Side-chain changes in a minibinder against Photosystem I subunit IV

A site made mostly of loops, with acidic and basic side chains next to aromatic rings and exposed backbone, poses an awkward chemical problem: a binder has to cover the rings without leaving the polar groups around them unpaired. Here that site belonged to Photosystem I reaction center subunit IV from Prochlorococcus marinus, and the binder was a helical miniprotein of 86 residues.

The target sequence: MAISKGDKVRIRREESYWHNEVGTVASVDTTGKYGVLVRFEKTNYFGMQGTDNGNLTNSFAESELDRA

The starting binder: SLHERRVAVVAKALKEALDYVEKNPSPTQGEQLKLIGRFIRFLKRYAANPKSGDRLDILMENVGIFFEIFVSKEIAAELLEEYNNN

Predicted complex (target, then binder):
């Protein structure tokens, strides 16, 4: 099952600030270990609210993501 | 070793995060402490395994995100620089 740009994904990386949150795939780079760039609309973690300034993106492996 | 030095940087960052949260109460203090607690548990796991360098890198990245959001972009940058230069 291939993840592609525009997909909604849930973050399963336990170390992630966005653990169990949903983001949108912004790009896929197959040359790196963590090639799936995911964009988040808010800085949420366990219901916390942060600012929505700045770049809310991080890179993941497909194995760290579930389709949402 | 590089691993040990990087573990020390993450440990220092987490100690600073705890100190900040204690001195700067907020409506989300409980959630901040829970997140820091999770980071400490991961640090203990990665410190015990020198081959977990990529997971330690990921952990430090997310500690940096915590600092950027709740503490200071400047402090986050300083900690990440210290981590990457060791």
């Amino acid at each position: 099952m291939a993840i592609s740009k525009g997909d909604k994904v849930r973050i399963r990386r336990e170390e992630s600030y966005w653990h169990n949150e949903v983001g949108t795939v912004a790009s896929v780079d197959t040359t790196g270990k963590y090639g799936v760039l995911v964009r988040f609309e808010k800085t949420n973690y366990f219901g916390m609210q942060g600012t929505d300034n700045g770049n809310l993106t991080n890179s993941f492996a497909e194995s760290e993501l579930d389709r949402a | 070793s590089l691993h040990e030095r990087r573990v020390a940087v993450v440990a220092k960052a987490l100690k600073e995060a705890l100190d900040y949260v204690e001195k700067n109460p907020s409506p989300t203090q409980g959630e901040q402490l829970k997140l820091i607690g999770r980071f400490i548990r991961f640090l203990k796991r990665y410190a015990a395994n020198p081959k977990s360098g990529d997971r330690l890198d990921i952990l430090m990245e997310n500690v940096g995100i915590f600092f950027e959001i709740f503490v200071s972009k400047e402090i986050a940058a300083e900690l990440l620089e210290e981590y990457n230069n060791n």

Every structure, and every gain, loss or lack of change in binding, was estimated by computation rather than measured. The starting design, which served as the first baseline, laid its second and third helices across the target loop running from Arg13 to His19.

The first mutant was L35F+R38Y, both in helix 2. Binder Leu35 had rested on target Tyr17, while Arg38 had hydrogen-bonded to the target's Glu14 backbone and His19. The pair was predicted to be highly unfavorable for binding. No reliable binding pose emerged, so there were no new contacts to interpret. The rings may have crowded the loop, or the arginine's hydrogen bonds may have been missed.

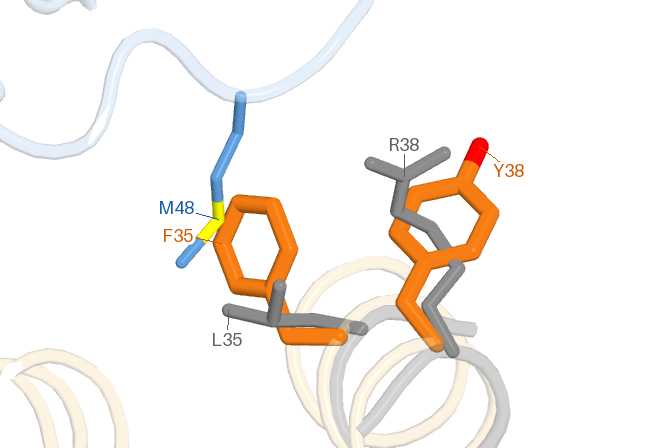
R38Y+L35F near target Met48, with the old binder laid onto the new pose, old side chains in gray, new ones in orange and target residues in blue. The close-ups each come from a single predicted structure, whose polar contacts are dashed; the text goes by what most predictions agree on, which may be fewer bonds.

F39W changed a helix 2 phenylalanine that had only grazed target Glu15. It left the design a stronger binder in the prediction. The tryptophan packed against Glu15 and hydrogen-bonded to its backbone. An indole offers both a larger surface and an NH donor that phenylalanine lacks, which probably suited this exposed stretch of loop. F39W entered the baseline.

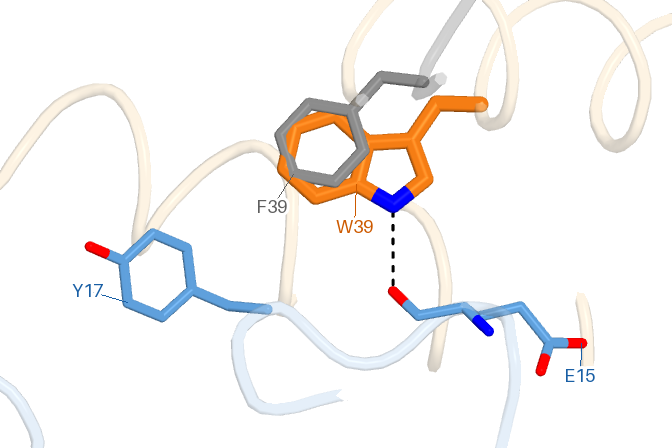
F39W with target Glu15 and Tyr17.

In I65Q+K73F, the helix 3 isoleucine had lain against target Tyr17, Trp18 and Asn55, and the helix 4 lysine had just brushed target Asn53. Where these mutations were made, the modelled affinity slipped. The binder shifted, its Gln65 retained only Trp18, and its Phe73 found no lasting partner. Binder Trp39 also stopped packing on target Glu15. A polar amide was probably a poorer cover for the aromatic rings, though either mutation could have contributed.

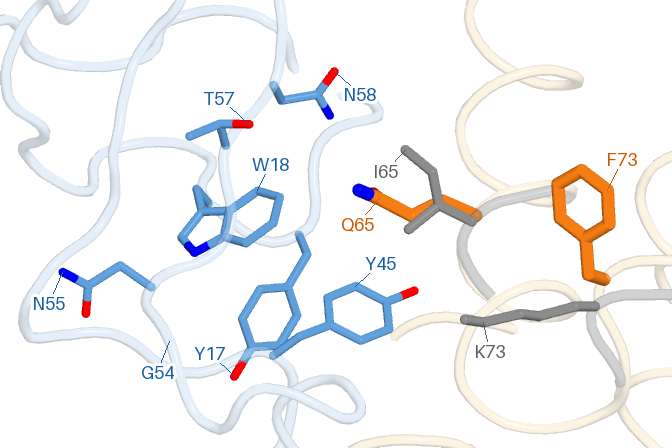
I65Q+K73F with target residues including Tyr17, Trp18 and Asn55.

R38N+I65F replaced that same isoleucine, along with the arginine that had bonded to the target's Glu14 backbone. The short version for this pair was likely much worse binding. The binder could not be placed with confidence. Asparagine may have been too short to reach the loop, and phenylalanine too bulky beside target Tyr17 and Trp18, but the two effects could not be separated.

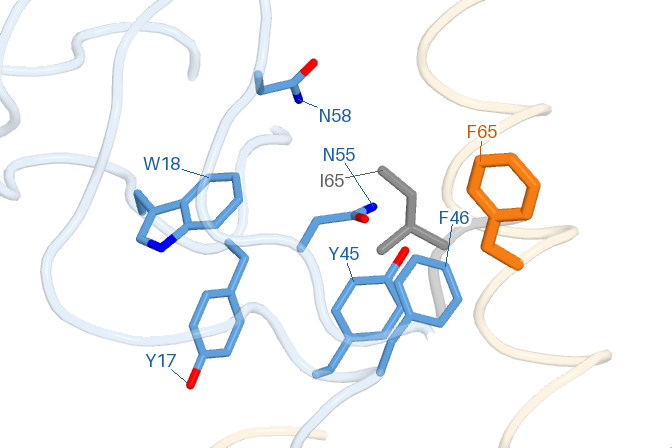
I65F with target residues including Tyr17, Trp18 and Tyr45.

E31M+Y46K+D54V altered three polar binder residues. In helix 2, Glu31 had touched target Phe46, and Tyr46 had packed on and hydrogen-bonded to target Glu15. In helix 3, Asp54 had made a salt bridge to target Lys33 and a hydrogen bond to target Tyr34. Introduced together, the mutations gave a severely compromised predicted affinity. No convincing complex formed, perhaps because so much polar pairing was disturbed at once.

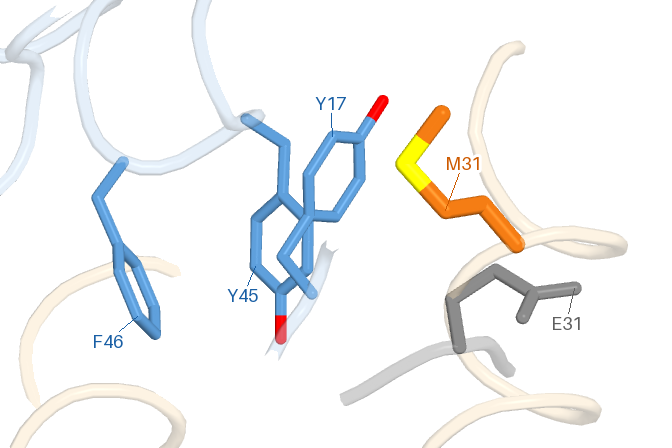
E31M with target Tyr17, Tyr45 and Phe46.

D54I+R55H replaced that aspartate and its neighbor. Binder Arg55 had formed salt bridges with target Glu15 and Glu64 and a hydrogen bond with Tyr34, despite lying near the like charge of target Arg13. The combination was computed to be strongly unfavorable for binding, and its pose was uncertain. Isoleucine cannot pair with a charge, and histidine is shorter than arginine and mostly neutral, so the charge match at this end of the site was presumably lost.

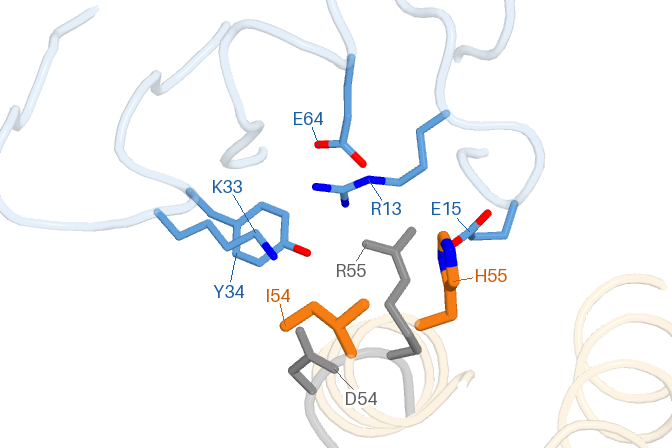
R55H+D54I with target Arg13, Glu15, Lys33, Tyr34 and Glu64.

Q32F+F70V involved two binder residues that had leaned on target Phe46, Gln32 from helix 2 and Phe70 from helix 3, the latter also touching target Tyr17. By prediction, it probably left the design a weaker binder. The pose moved, both new side chains settled on target Tyr45 and Met48, and binder Leu35 came away from Tyr17. Poorer packing around that tyrosine could have outweighed the new contacts.

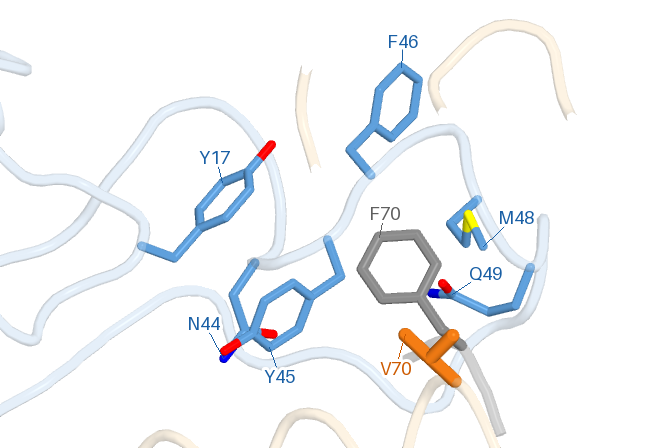
F70V with target residues including Tyr17, Tyr45, Phe46 and Met48.

D54T+N62H+E68T lay wholly in helix 3. Besides the aspartate paired with target Lys33 and Tyr34, it replaced binder Asn62, which had fitted against target Glu15 and Ser16 and bonded to the Tyr17 backbone, and binder Glu68, which had skimmed target Gly54 and Asn55. With these changes, the expected affinity fell steeply, and no dependable pose remained. Putting a ring in place of a small, backbone-bonded amide was a plausible cause, although that mutation was not tested alone.

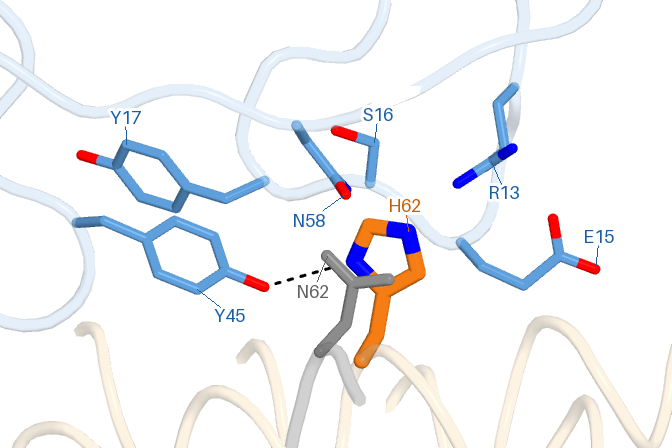
N62H with target residues including Glu15, Ser16 and Tyr17.

T28E changed a threonine near the start of helix 2 that had contacted target Phe46 and Met48. In short, binding was likely unchanged. The glutamate still lay against Phe46, and nearby contacts rearranged, with binder Pro27 meeting that ring as binder Glu31 left it. This edge of the interface seemed tolerant. The baseline still carried only F39W.

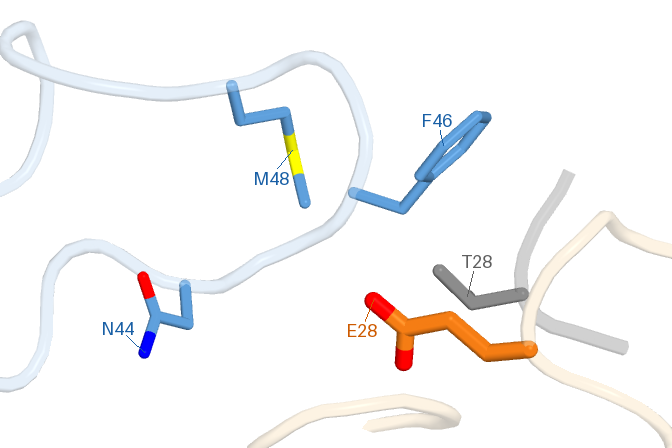
T28E with target Asn44, Phe46 and Met48.

F42L+F70H replaced two binder phenylalanines: Phe42 in helix 2 had covered target Glu14 and Glu15, and Phe70 had covered target Tyr17 and Phe46. Introduced into the binder, the pair gave a greatly improved computed affinity. Leu42 kept both glutamate contacts, while His70 packed on Tyr17 and also hydrogen-bonded to it. Binder Arg38 gained the target's Ser16 backbone and His19, and binder Arg45 formed a salt bridge with Glu14, although binder Asp54 lost its partners. The smaller leucine may have let helix 2 settle better, and histidine offered a ring that could also satisfy a polar group. Neither could be credited alone, and both entered the baseline.

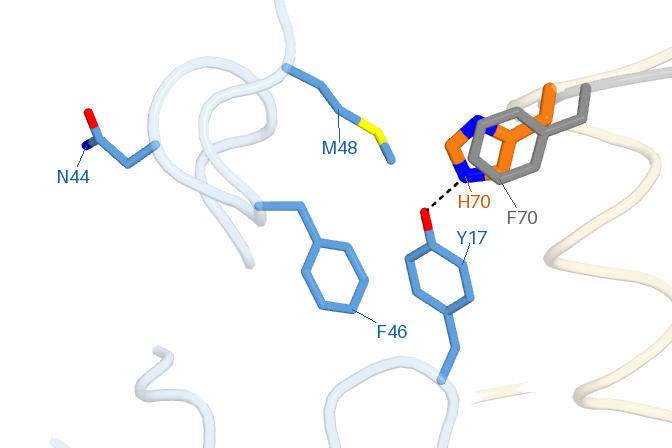
F70H with target Tyr17, Asn44, Phe46 and Met48.

T28E+D54E+K73E was made on this baseline, where binder Thr28 touched target Phe46 and neither Asp54 nor Lys73 held a steady contact. The set was predicted to be slightly favorable for binding. Binder Glu54 restored the salt bridge to target Lys33 and the hydrogen bond to Tyr34, plausibly because its extra methylene supplied the reach. Binder Glu73 packed on target Gln49, and Glu28 had no stable partner. All three were carried forward.

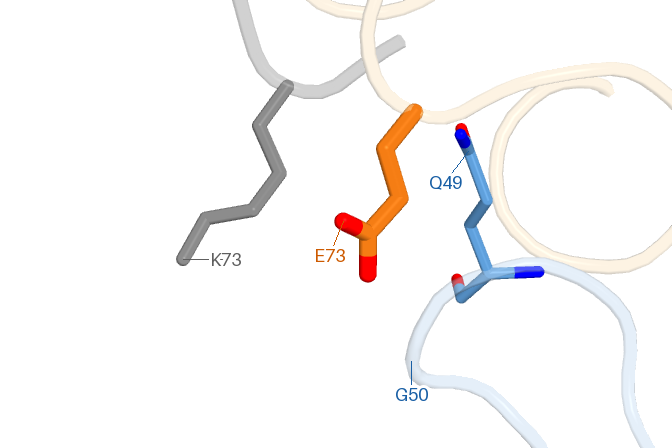
K73E with target Gln49 and Gly50.

E54S then changed only the glutamate that reached target Lys33 and Tyr34. It left the design a slightly weaker binder in the model. Serine engaged neither residue, and binder Arg55 lost its salt bridge to target Glu64. This suggested a modest contribution from a long acidic side chain at position 54, and the baseline kept its glutamate.

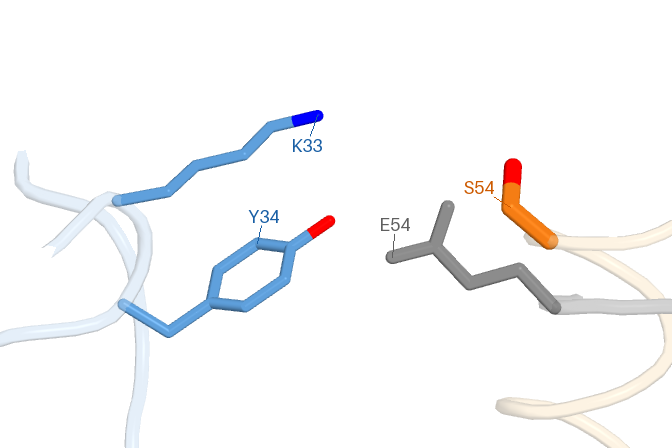
E54S with target Lys33 and Tyr34.

N62M+I65F+I69K ran along one face of helix 3. Asn62 had bonded to the backbone of target Tyr17, Ile65 had covered target Tyr17 and Trp18, and Ile69 had met target Tyr17, Asn44 and Leu56. Where these mutations were made, predicted affinity dropped sharply. In a shifted pose, Met62 touched target Glu15 and made a backbone hydrogen bond with target Tyr45, Phe65 lay on that same tyrosine, and Lys69 met target Met48. All three had left Tyr17, suggesting that the larger side chains could not fit around it together.

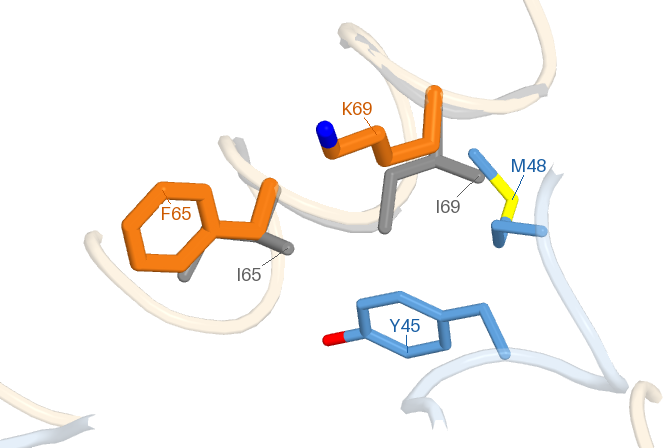
I69K+I65F with target Tyr45 and Met48, the old binder laid onto the new pose.

I69L exchanged the isoleucine on target Tyr17, Asn44 and Leu56 for its isomer. The short version here was likely no change in binding. Leucine held on to Tyr17 and Leu56. Elsewhere, binder Glu31 gained hydrogen bonds to target Tyr45, while binder Trp39 and Phe66 lost some packing. Either aliphatic shape apparently served, and the baseline retained isoleucine.

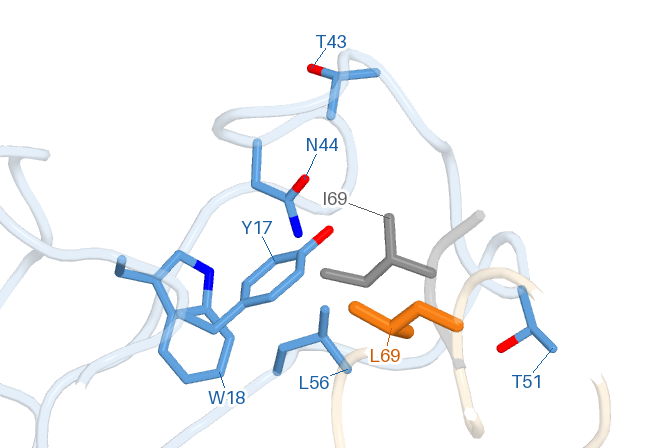
I69L with target residues including Tyr17, Asn44 and Leu56.

Y46L+E73S replaced the binder tyrosine bonded to target Glu15 and the glutamate resting on target Gln49. Once introduced, the pair gave a modelled affinity that was essentially conserved. Neither new residue kept a steady contact, so the local changes did not explain the result. Gains by binder Glu54 and Arg55 at target Tyr34, and a salt bridge from binder Glu31 to target Lys42, may have compensated. The baseline stayed as it was.

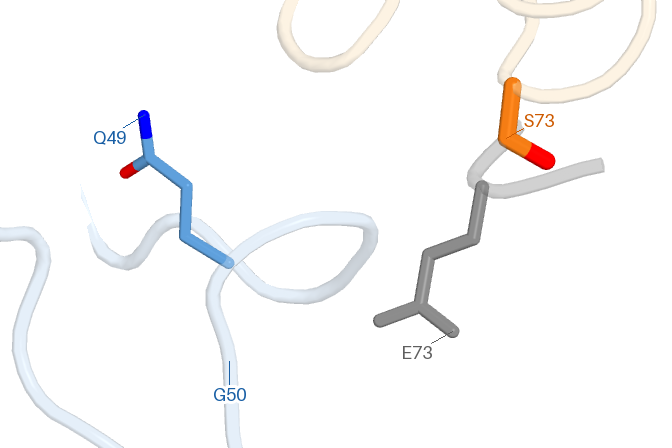
E73S with target Gln49 and Gly50.

In G37E+W39F+E73K, the helix 2 glycine had made no regular contact, the tryptophan had bonded to the target's Glu15 backbone and packed on Glu15 and Tyr17, and the glutamate had touched target Gln49. The combination was computed to be unfavorable for binding. Binder Glu37 found no partner, Lys73 hydrogen-bonded to Gln49, and Phe39 scarcely reached Glu15. Loss of the indole was the likeliest cause, given the earlier effect of F39W alone.

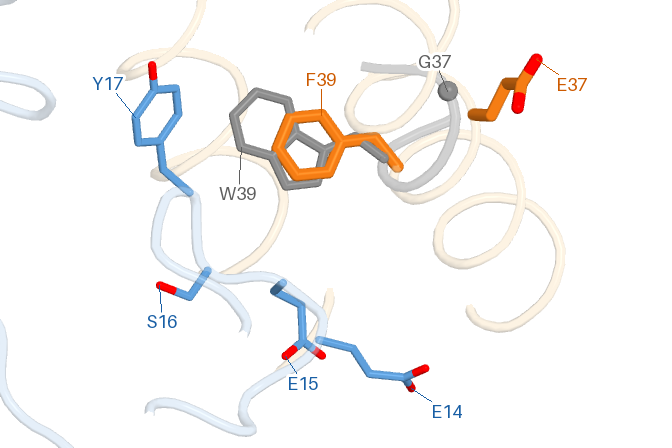
W39F+G37E with target Glu14, Glu15, Ser16 and Tyr17.

The best design overall therefore carried T28E+F39W+F42L+D54E+F70H+K73E. It was predicted to bind far better than the start, with a confidently modelled interface.

Its sequence: SLHERRVAVVAKALKEALDYVEKNPSPEQGEQLKLIGRWIRLLKRYAANPKSGERLDILMENVGIFFEIHVSEEIAAELLEEYNNN

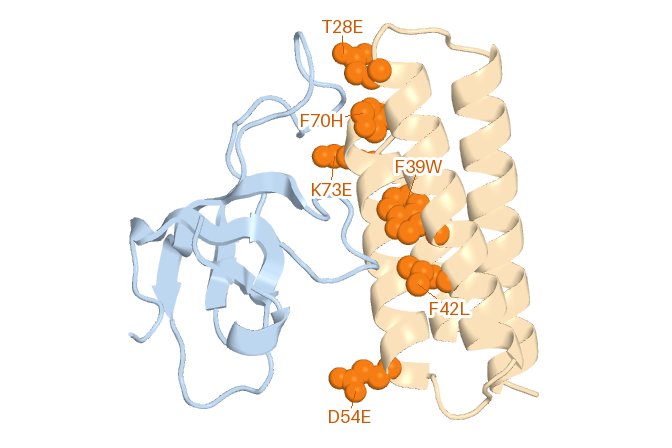
The whole final complex, with the target in pale blue, the binder in pale orange and side chains that differ from the start as orange spheres.

Taken together, the predictions favored a binder that enclosed target Glu15 and Tyr17 while hydrogen-bonding to the backbone of their loop. On the binder, that meant tryptophan at 39, with Arg38 and Asn62 supplying further backbone bonds, and aliphatic side chains at 35, 65 and 69 around the target tyrosine. Leucine at 42 together with histidine at 70 gave the largest predicted gain. Around this core, binder Arg45 and Arg55 met the target's glutamates, and a glutamate at 54 added a little, apparently by reaching target Lys33 and Tyr34.

Binder positions 28 and 73 were more forgiving, and leucine was tolerated at 46 and 69. The changes to avoid, judged only from combined mutations, were aromatic bulk at 35 or 65, polar residues at 65 or 69, larger side chains at 62, and loss of the arginines at 38 and 55. Designs that shifted away from target Tyr17 toward Tyr45 and Met48 made new contacts there, but the predictions favored keeping that central tyrosine covered.